How an antibody Fv meets the Prp protease, one mutation at a time

The target is the ribosomal processing cysteine protease Prp from an Oscillospiraceae bacterium. The surface the binder covers is mostly the face of a β-sheet: a greasy, aromatic middle, with arginines and a few acidic side chains around it. The binder is an antibody Fv with two chains, VH (heavy) and VL (light).

Target sequence: MIRVYAWRQADRCRLFVLGHANSGAERDIVCAGVSALTGALVFQAVQSEYCRHTRYRMAPGEIFLSCRGLGDGFETVISGLTAIARQYPAHLQIENAS
Starting binder: VH: QVQLQQSGAELVKPGASVKLSCKASGYTFTKVNIYWVKQRPGQGLEWIGEINAYSGITNFNEKFKSKATLTVDKSSSTAYMQLSSLTSEDSAVYYCTRGFFKNYWGQGTLVTVSA VL: DIQMTQSPASLSVSVGETVTITCRASENIKSYLAWYQQKQGKSPQLLVYAADDLADGVPSRFSGSGSGTQYSLKINSLQSEDFGSYYCQHRYSLPLTFGGGTKLEIK

Backbone model:
Amino acid sequence: MIRVYAWRQADRCRLFVLGHANSGAERDIVCAGVSALTGALVFQAVQSEYCRHTRYRMAPGEIFLSCRGLGDGFETVISGLTAIARQYPAHLQIENAS
Amino acid sequence: QVQLQQSGAELVKPGASVKLSCKASGYTFTKVNIYWVKQRPGQGLEWIGEINAYSGITNFNEKFKSKATLTVDKSSSTAYMQLSSLTSEDSAVYYCTRGFFKNYWGQGTLVTVSA
Amino acid sequence: DIQMTQSPASLSVSVGETVTITCRASENIKSYLAWYQQKQGKSPQLLVYAADDLADGVPSRFSGSGSGTQYSLKINSLQSEDFGSYYCQHRYSLPLTFGGGTKLEIK
Repeated sequence: MIRVYAWRQADRCRLFVLGHANSGAERDIVCAGVSALTGALVFQAVQSEYCRHTRYRMAPGEIFLSCRGLGDGFETVISGLTAIARQYPAHLQIENAS
Repeated sequence: QVQLQQSGAELVKPGASVKLSCKASGYTFTKVNIYWVKQRPGQGLEWIGEINAYSGITNFNEKFKSKATLTVDKSSSTAYMQLSSLTSEDSAVYYCTRGFFKNYWGQGTLVTVSA
Repeated sequence: DIQMTQSPASLSVSVGETVTITCRASENIKSYLAWYQQKQGKSPQLLVYAADDLADGVPSRFSGSGSGTQYSLKINSLQSEDFGSYYCQHRYSLPLTFGGGTKLEIK
């Protein structure tokens, strides 16, 4: 199961993504969706001139991001992850403590 | 203001069951899991398990899987833990807690199992 | 399950001293470690998350460090309000186990 912890206060945001989708037919769909959404967010945080104090880690089964200045892009990604978690609750759980 | 308000102390007999409550306020209840923690007098913290407040899906420390049952009532923003087949080993303070980056704890509920 | 071994179990110190509490995980937890303070008769409170990030409102005399399997909480210039118990917890995988705790007492 993939676990996501999300938090935002003002222009500062944090994201932890841990683990792997469970075995089964939906594993590849969930993994692809999570990877696309979180990868896009990290890529934006690294490349955007409006982002500051970016810290991140990316490894198999782990994504961490801490950043200022991502704006509505962060909320869009969290909404996408929430939608996946609601559709595939055995594979993905999300906690949004914003 | 985020708050977790737990139910009052319980005095129960061995073999009985008890249902503890944890009422959440000041945030969107369904966005964050509720975690339960046991602390026996003079001892450390033990993670019992968690419940997803949106889906009701639970995960347990295997030690507590047959002891504890976790539920939520979304309409009242309340999480519950039922402890079954109580023994003296279950006498403890039980906490509900939530969050990872911003973390909040209830005040604890004392359960005393006594003949 | 990942075992968390916390040391020392107890420590007697004076106000103004510097204290280091350690926590060892049985597996690499990749810095997904939290530190909690519990004062006598109170609920635990988060001090540090992600090994080295202070929670909001926590005094700068507290600091966390470490990676892999070895982690530390340091308290510089101890204050009278810092006495109590300290716990580590990993949040890397289920179950989210705690360390055994460290009781910090006035000498």

Numbering runs straight along each chain as shown, so it may differ from standard antibody schemes. In the target, Tyr5, Trp7, Phe16 and Leu18 form the aromatic and greasy middle. Arg3, Arg14, Arg55 and Arg57 supply positive charge, Glu62 and Glu95 supply negative charge, and Gln93 to Asn96 form an edge strand. In the starting model, the third VH loop lays Phe100 and Phe101 over the middle, the first two VH loops follow the edge strand, and VL reaches Glu62 and the arginines.

The structures here are modelled, and every effect on binding is a computed estimate of the interface, not a laboratory result. Whether any of these designs truly binds is unknown. Each variant is built on the running best, which changes only when a variant is predicted to beat it.

Could asparagine in place of VH Lys31, in the first heavy loop, boost the binder's affinity for the target?
Prediction: No, binding likely stays level, and the starting design remains the running best. Lys31 pairs backbone to backbone with target Asn96 and also rests its side chain there. Asparagine keeps the backbone hydrogen bond but loses the side-chain packing. Because the surviving bond doesn't depend on the side chain, the swap may cost little here. Across the interface, VL Tyr32 also loses its contacts with target Glu62 in this model.

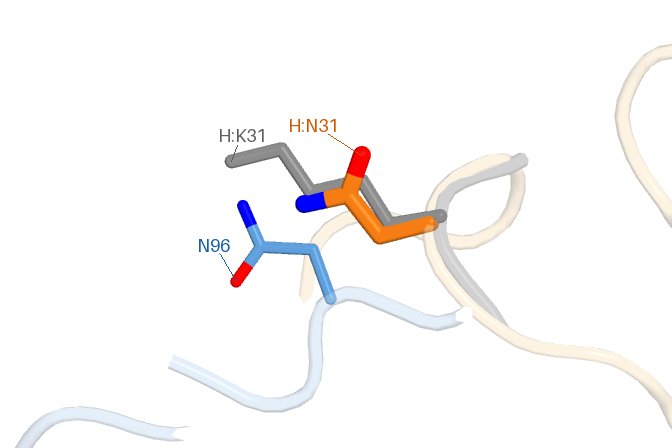
Asparagine in place of VH Lys31, near target Asn96, with the old side chain in gray, the new one in orange and the target in blue. Only one of the repeated predictions is pictured each time, with dashes for its possible hydrogen bonds; the description keeps to bonds found in a majority of the models.

Does valine in place of VL Tyr49, a framework residue beside the second light loop, disrupt the binder's association with the target?
Prediction: No, association is promoted, and this variant becomes the running best. Tyr49 hydrogen-bonds to target Arg14 and packs against it, whereas valine only grazes that arginine. The local contacts therefore don't explain the gain. Elsewhere the picture is mixed: VH Ser55 and Ile57 pick up target Gln93 and the backbone of VH Phe100 bonds to Glu95, while VH Asn33 loses side-chain contacts and VH Tyr35 loses its bond to Arg3.

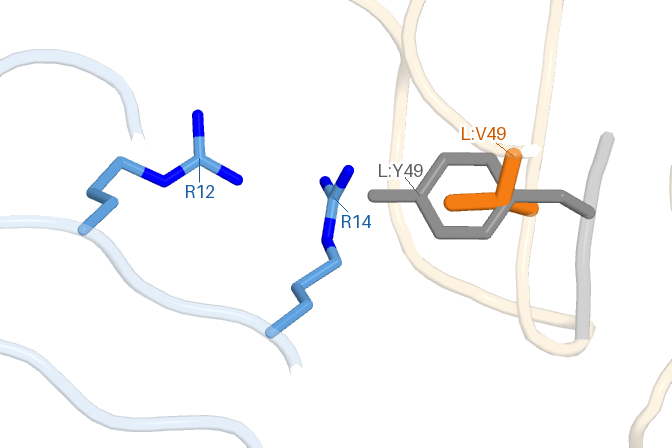
Valine in place of VL Tyr49, near target Arg12 and Arg14.

Would methionine in place of VH Tyr35 together with glutamine in place of VL Tyr32 strengthen how the binder grips the target?
Prediction: No, it weakens the grip, and the running best stands. VH Tyr35 hydrogen-bonds to target Glu95, and methionine makes no steady contact at all. VL Tyr32 packs on Phe16, Leu18, Glu62 and Phe64 and hydrogen-bonds to Glu62; glutamine keeps only Phe16. Two aromatic side chains that also bond to acids are lost together, which probably hurts, though the pair can't show which loss matters more.

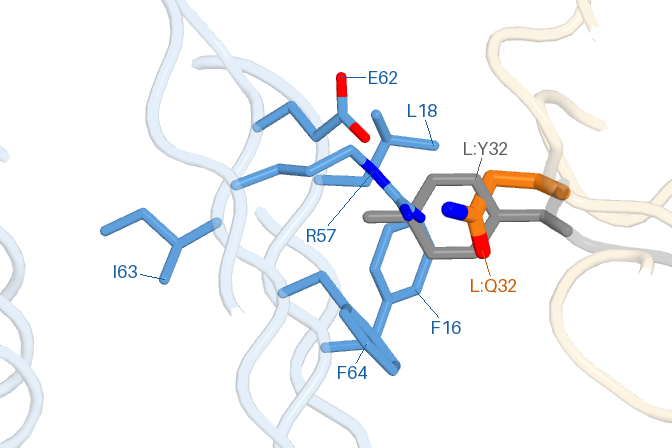
Glutamine in place of VL Tyr32, near target Phe16, Leu18, Arg57, Glu62, Ile63 and Phe64.

Summarise the binding consequence, for the target, of the variant with isoleucine in place of VH Phe100 and arginine in place of VL Lys30.
Prediction: Enhanced binding, so both mutations are carried forward. Isoleucine still packs on target Tyr5 and Phe16, and its backbone still bonds to Glu95. Arginine keeps the salt bridge to Glu62 and the backbone bond to Arg57, and adds packing on Glu62, despite sitting near the like charge of Arg57. That fuller contact with Glu62 may help, but the two mutations arrive together and neither can be credited alone.

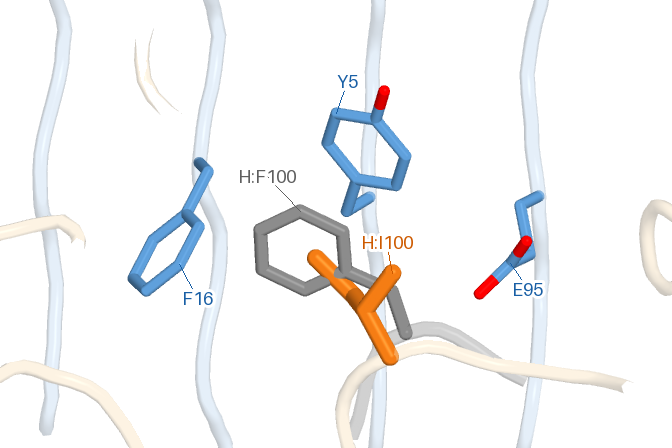
Isoleucine in place of VH Phe100, near target Tyr5, Phe16 and Glu95.

Can you tell me whether tyrosine in place of VH Asn33, in the first heavy loop, improves or worsens binding to the target?
Prediction: Worsens it, by a large margin, and the running best is kept. Yet the contacts look richer. Asn33 offers only a backbone hydrogen bond to target Glu95; tyrosine keeps that, bonds to Gln93 and packs on Ile94 and Glu95. The contacts don't explain the drop. The much larger side chain may carry a cost that a list of contacts doesn't show.

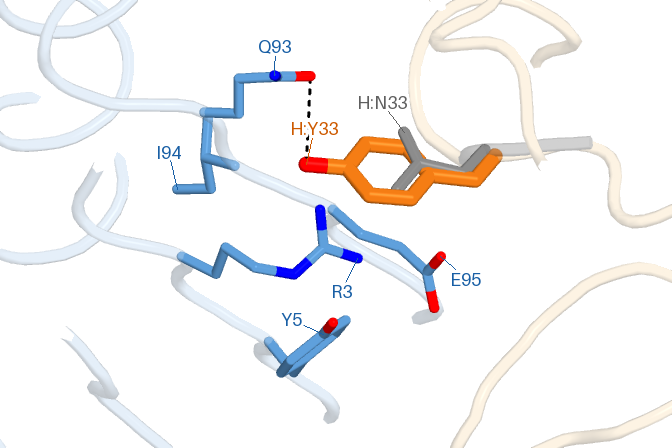
Tyrosine in place of VH Asn33, near target Arg3, Tyr5, Gln93, Ile94 and Glu95.

Could leucine in place of VH Asn52 with phenylalanine in place of VL Tyr92 boost the binder's affinity for the target?
Prediction: No, it likely reduces binding, and the running best doesn't change. VH Asn52, in the second heavy loop, hydrogen-bonds to target Gln93 and packs on it; leucine can only pack. VL Phe92 keeps what Tyr92 had, a backbone bond to Arg3 and packing on Leu18. The lost polar partner for Gln93 is the more visible change, but the pair doesn't isolate it.

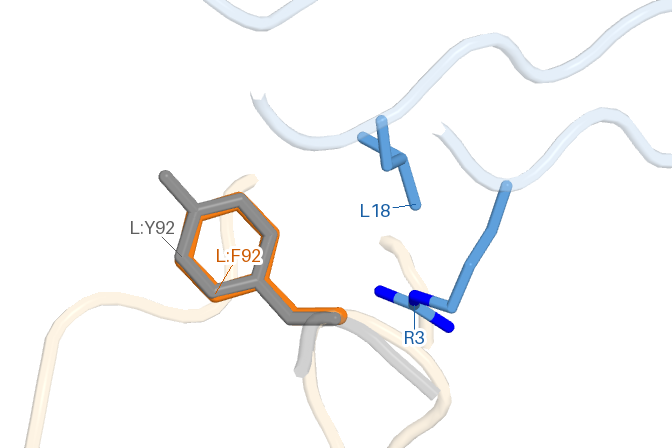
Phenylalanine in place of VL Tyr92, near target Arg3 and Leu18.

Does histidine in place of VL Tyr32, combined with glycine in place of VL Asp52, disrupt the binder's association with the target?
Prediction: Yes, association is disrupted, and the running best holds. Histidine still packs on target Phe16 and Leu18 and bonds to Glu62, but no longer packs on Glu62 or Phe64. Glycine gives up the salt bridge between Asp52 and Arg55, although neighbouring VL Asp53 picks that arginine up. The smaller ring and the missing charge could each contribute, and this variant can't separate them.

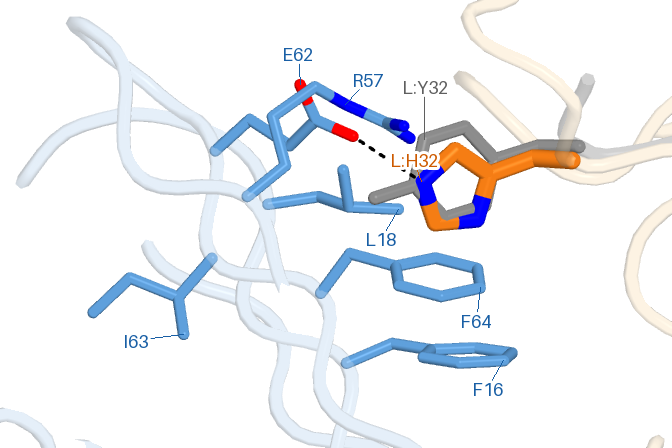
Histidine in place of VL Tyr32, near target Phe16, Leu18, Arg57, Glu62, Ile63 and Phe64.

Would arginine in place of VH Tyr54 plus tryptophan in place of VH Phe101 strengthen how the binder grips the target?
Prediction: No, it weakens the grip severely, and neither mutation is kept. Tyr54 packs on target Arg86; arginine still does, but now sets positive charge against positive charge. Phe101 packs on Tyr5, Ala6, Trp7, Arg14 and Phe16, and the bulkier tryptophan loses only Ala6. Nearby, VH Ile100 lets go of Phe16 and Glu95. Charge repulsion and excess bulk are both plausible causes, and they can't be told apart here.

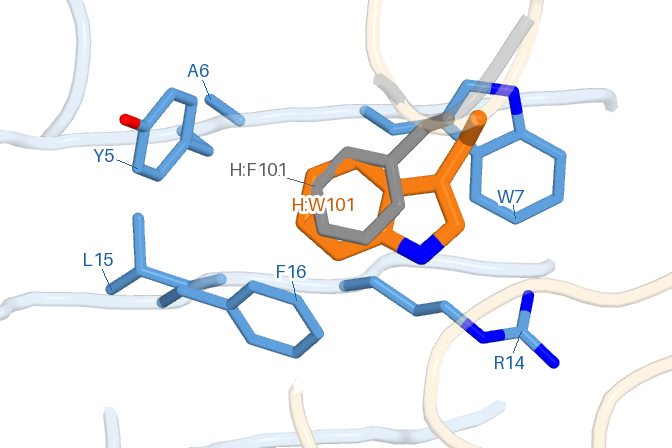
Tryptophan in place of VH Phe101, near target Tyr5, Ala6, Trp7, Arg14, Leu15 and Phe16.

Summarise the binding consequence, for the target, of the variant with leucine in place of VH Asn52 and leucine in place of VL Tyr32.
Prediction: Greatly reduced binding, with the running best unchanged. At VH position 52, the hydrogen bond to target Gln93 goes and only packing remains. At VL position 32, leucine still covers Phe16 and Leu18 but loses the hydrogen bond to Glu62 and the packing on Glu62 and Phe64. Greasy side chains can't replace hydrogen bonds to polar partners, a likely reason for the fall, with the share of each mutation unknown.

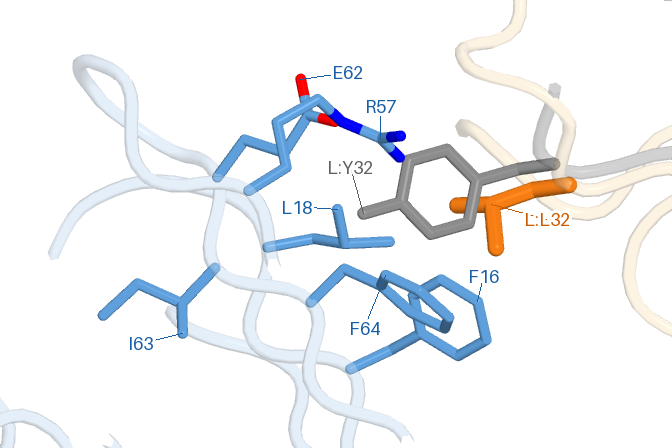
Leucine in place of VL Tyr32, near target Phe16, Leu18, Arg57, Glu62, Ile63 and Phe64.

Can you tell me whether aspartate in place of VH Asn33 improves or worsens binding to the target?
Prediction: Worsens it, so asparagine stays in the running best. The backbone hydrogen bond to target Glu95 disappears, and the new negative charge sits close to that glutamate. Repulsion between like charges is a natural explanation. Small gains elsewhere, with VH Lys102 on Trp7 and VL Ala50 on Phe16, don't appear to make up for it.

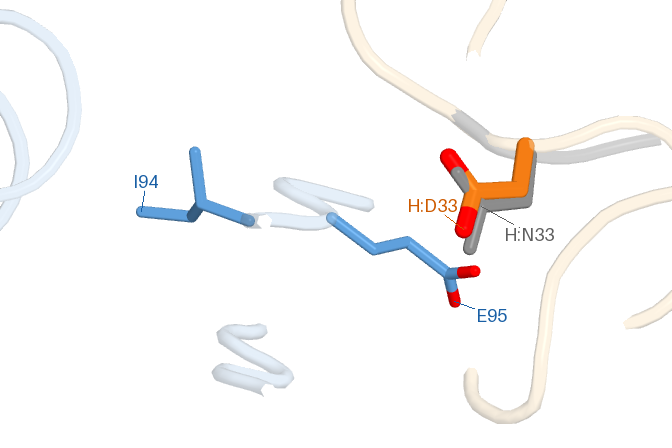
Aspartate in place of VH Asn33, near target Ile94 and Glu95.

Could leucine in place of VH Phe101 with alanine in place of VL Asp53 boost the binder's affinity for the target?
Prediction: No, it likely reduces binding by a wide margin, and the running best remains. Leucine still packs on target Tyr5 and Trp7 and gains contacts with Glu95 and Ala97, but it loses Ala6, Arg14 and Phe16. Alanine drops the salt bridges from Asp53 to Arg12 and Arg14, touching Trp7 instead. Losing an aromatic ring and a negative charge among arginines probably both count, though they are tested only together.

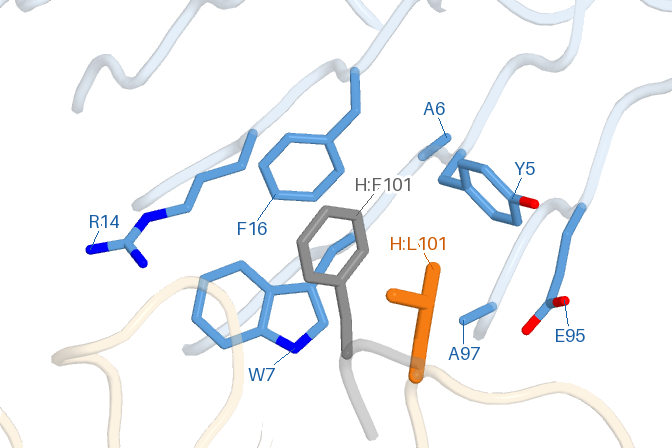
Leucine in place of VH Phe101, near target Tyr5, Ala6, Trp7, Arg14, Phe16, Glu95 and Ala97.

Does lysine in place of VH Asn33 disrupt the binder's association with the target?
Prediction: Yes, association is strongly disrupted, and asparagine is retained. The model doesn't settle on a trustworthy placement for this variant, so its new contacts can't be read. One might expect a positive charge to suit nearby target Glu95, but the prediction doesn't bear that out. The long, charged side chain may simply fit poorly where asparagine sits.

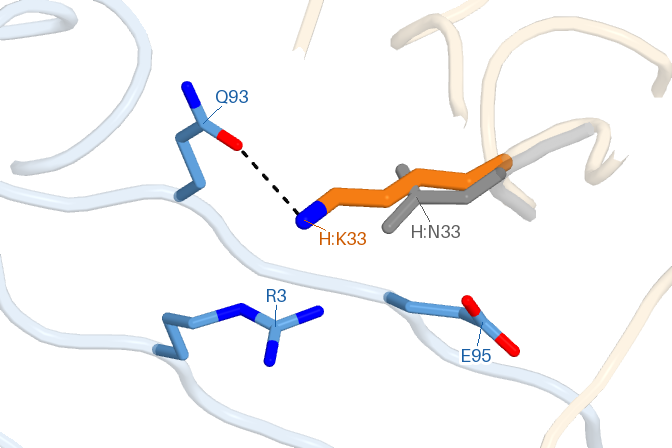
Lysine in place of VH Asn33, near target Arg3, Gln93 and Glu95.

Would histidine in place of VH Lys102, at the far end of the third heavy loop's contact patch, strengthen how the binder grips the target?
Prediction: No, it weakens the grip, and the running best keeps its lysine. Lys102 only skims target Trp7, Gln9 and Ala97, and histidine has no steady contact. So little is lost locally that the contacts at this position hardly explain the result. Other VH contacts also slip: Ile57 on Gln93, Ile100 on Phe16 and Phe101 on Ala6.

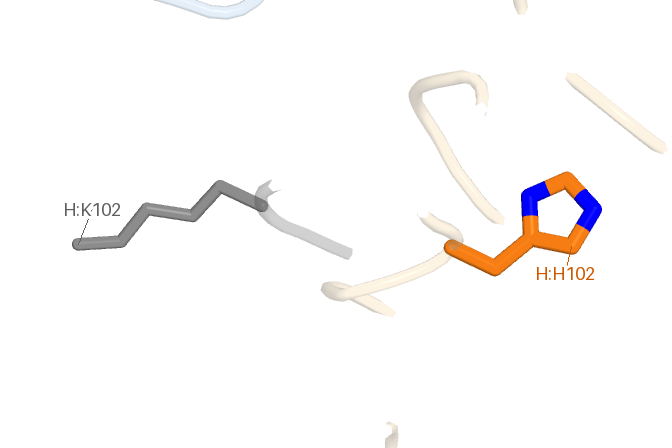
Histidine in place of VH Lys102, with the old binder laid onto the new pose and no target residue close enough to be drawn.

Summarise the binding consequence, for the target, of the variant with tyrosine in place of VH Ile100 and tyrosine in place of VL Val49.
Prediction: Enhanced binding, and this variant becomes the running best. VH Tyr100 packs on target Tyr5 and Phe16 as isoleucine did, though the backbone bond to Glu95 is gone. VL Tyr49, which restores the starting residue, merely brushes Trp7 and Arg14. VL Ala50 now packs on Phe16. An aromatic ring at VH position 100 may suit its aromatic neighbours, but the pair leaves the credit undivided.

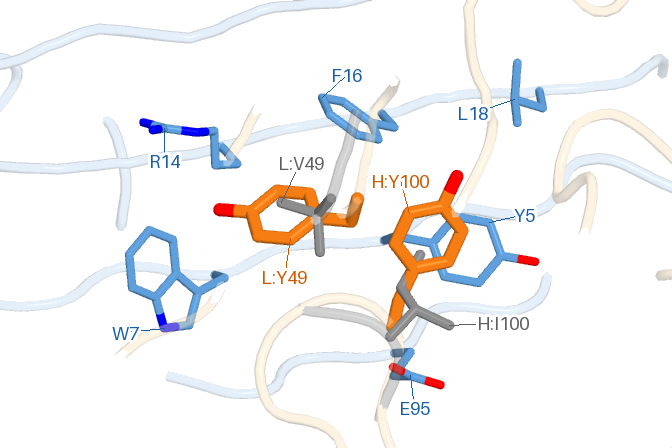
Tyrosine in place of VH Ile100 and of VL Val49, near target Tyr5, Trp7, Arg14, Phe16, Leu18 and Glu95.

Can you tell me whether phenylalanine in place of VH Tyr100 improves or worsens binding to the target?
Prediction: Worsens it, so tyrosine stays. Both side chains pack on target Tyr5 and Phe16, and they differ only by tyrosine's hydroxyl group. That polar group therefore seems to be worth having here, although no hydrogen bond to the target accounts for it.

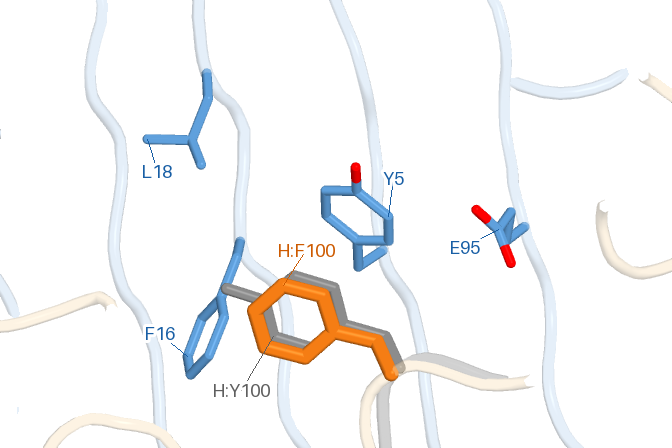
Phenylalanine in place of VH Tyr100, near target Tyr5, Phe16, Leu18 and Glu95.

Could tyrosine in place of VH Phe101 boost the binder's affinity for the target?
Prediction: No, it likely reduces binding sharply, and phenylalanine stays in the running best. Tyrosine keeps its packing on target Tyr5, Ala6, Trp7 and Arg14 but loses Phe16. The added hydroxyl is the only chemical change, so its polarity or slight extra size is probably unwelcome at this greasy spot. Several VL contacts also loosen, including Ala50 on Phe16.

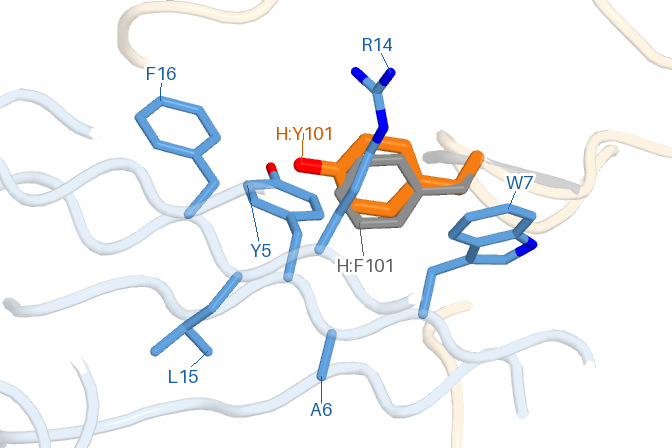
Tyrosine in place of VH Phe101, near target Tyr5, Ala6, Trp7, Arg14, Leu15 and Phe16.

The overall best is therefore the variant that brought in VH Tyr100 and restored VL Tyr49. It differs from the starting design at just two positions, VH Tyr100 for phenylalanine and VL Arg30 for lysine, and is predicted to bind far better.

Final binder: VH: QVQLQQSGAELVKPGASVKLSCKASGYTFTKVNIYWVKQRPGQGLEWIGEINAYSGITNFNEKFKSKATLTVDKSSSTAYMQLSSLTSEDSAVYYCTRGYFKNYWGQGTLVTVSA VL: DIQMTQSPASLSVSVGETVTITCRASENIRSYLAWYQQKQGKSPQLLVYAADDLADGVPSRFSGSGSGTQYSLKINSLQSEDFGSYYCQHRYSLPLTFGGGTKLEIK

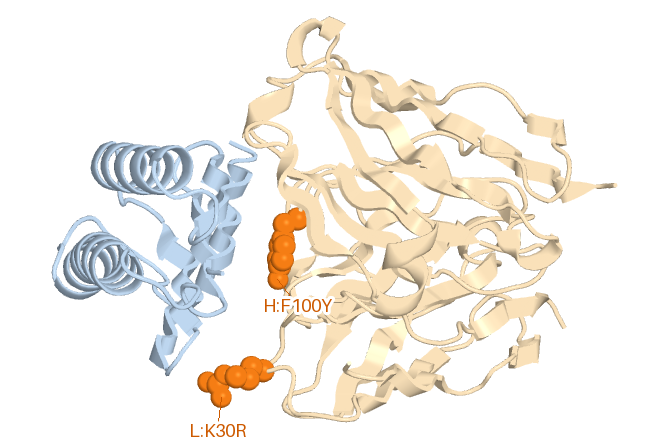
The whole final complex, with the target in pale blue, the binder in pale orange and the side chains that differ from the start as orange spheres.

What does this target want from a binder? The predictions favor an aromatic core from the third VH loop. Position 101 calls for phenylalanine over target Tyr5, Trp7 and Phe16: tyrosine alone is much worse, and tryptophan and leucine fare badly in pairs. Next door, position 100 favors tyrosine over phenylalanine in the final setting.

Along the edge strand, VH position 33 is best left as asparagine, since tyrosine, aspartate and lysine each lower the prediction on their own. VH Asn52 and Tyr35 offer polar partners to Gln93 and Glu95, and replacing them with greasy side chains looks unwise, though this was tried only in pairs. VH position 31 seems more forgiving, at least of asparagine.

On the VL side, Tyr32 combines packing on Phe16 and Leu18 with a hydrogen bond to Glu62, and every variant that replaces it scores lower, always with a second mutation present. A positive side chain at position 30 suits Glu62, with arginine a reasonable but unisolated choice. Asp52 and Asp53 answer the target's arginines and are probably worth keeping. Position 49 stays unresolved, because valine and tyrosine each appear in a favored variant.

Things to avoid are negative charge beside Glu95, probably positive charge beside Arg86, and trusting a longer list of contacts by itself: tyrosine at VH position 33 gains contacts and is still predicted to bind much worse.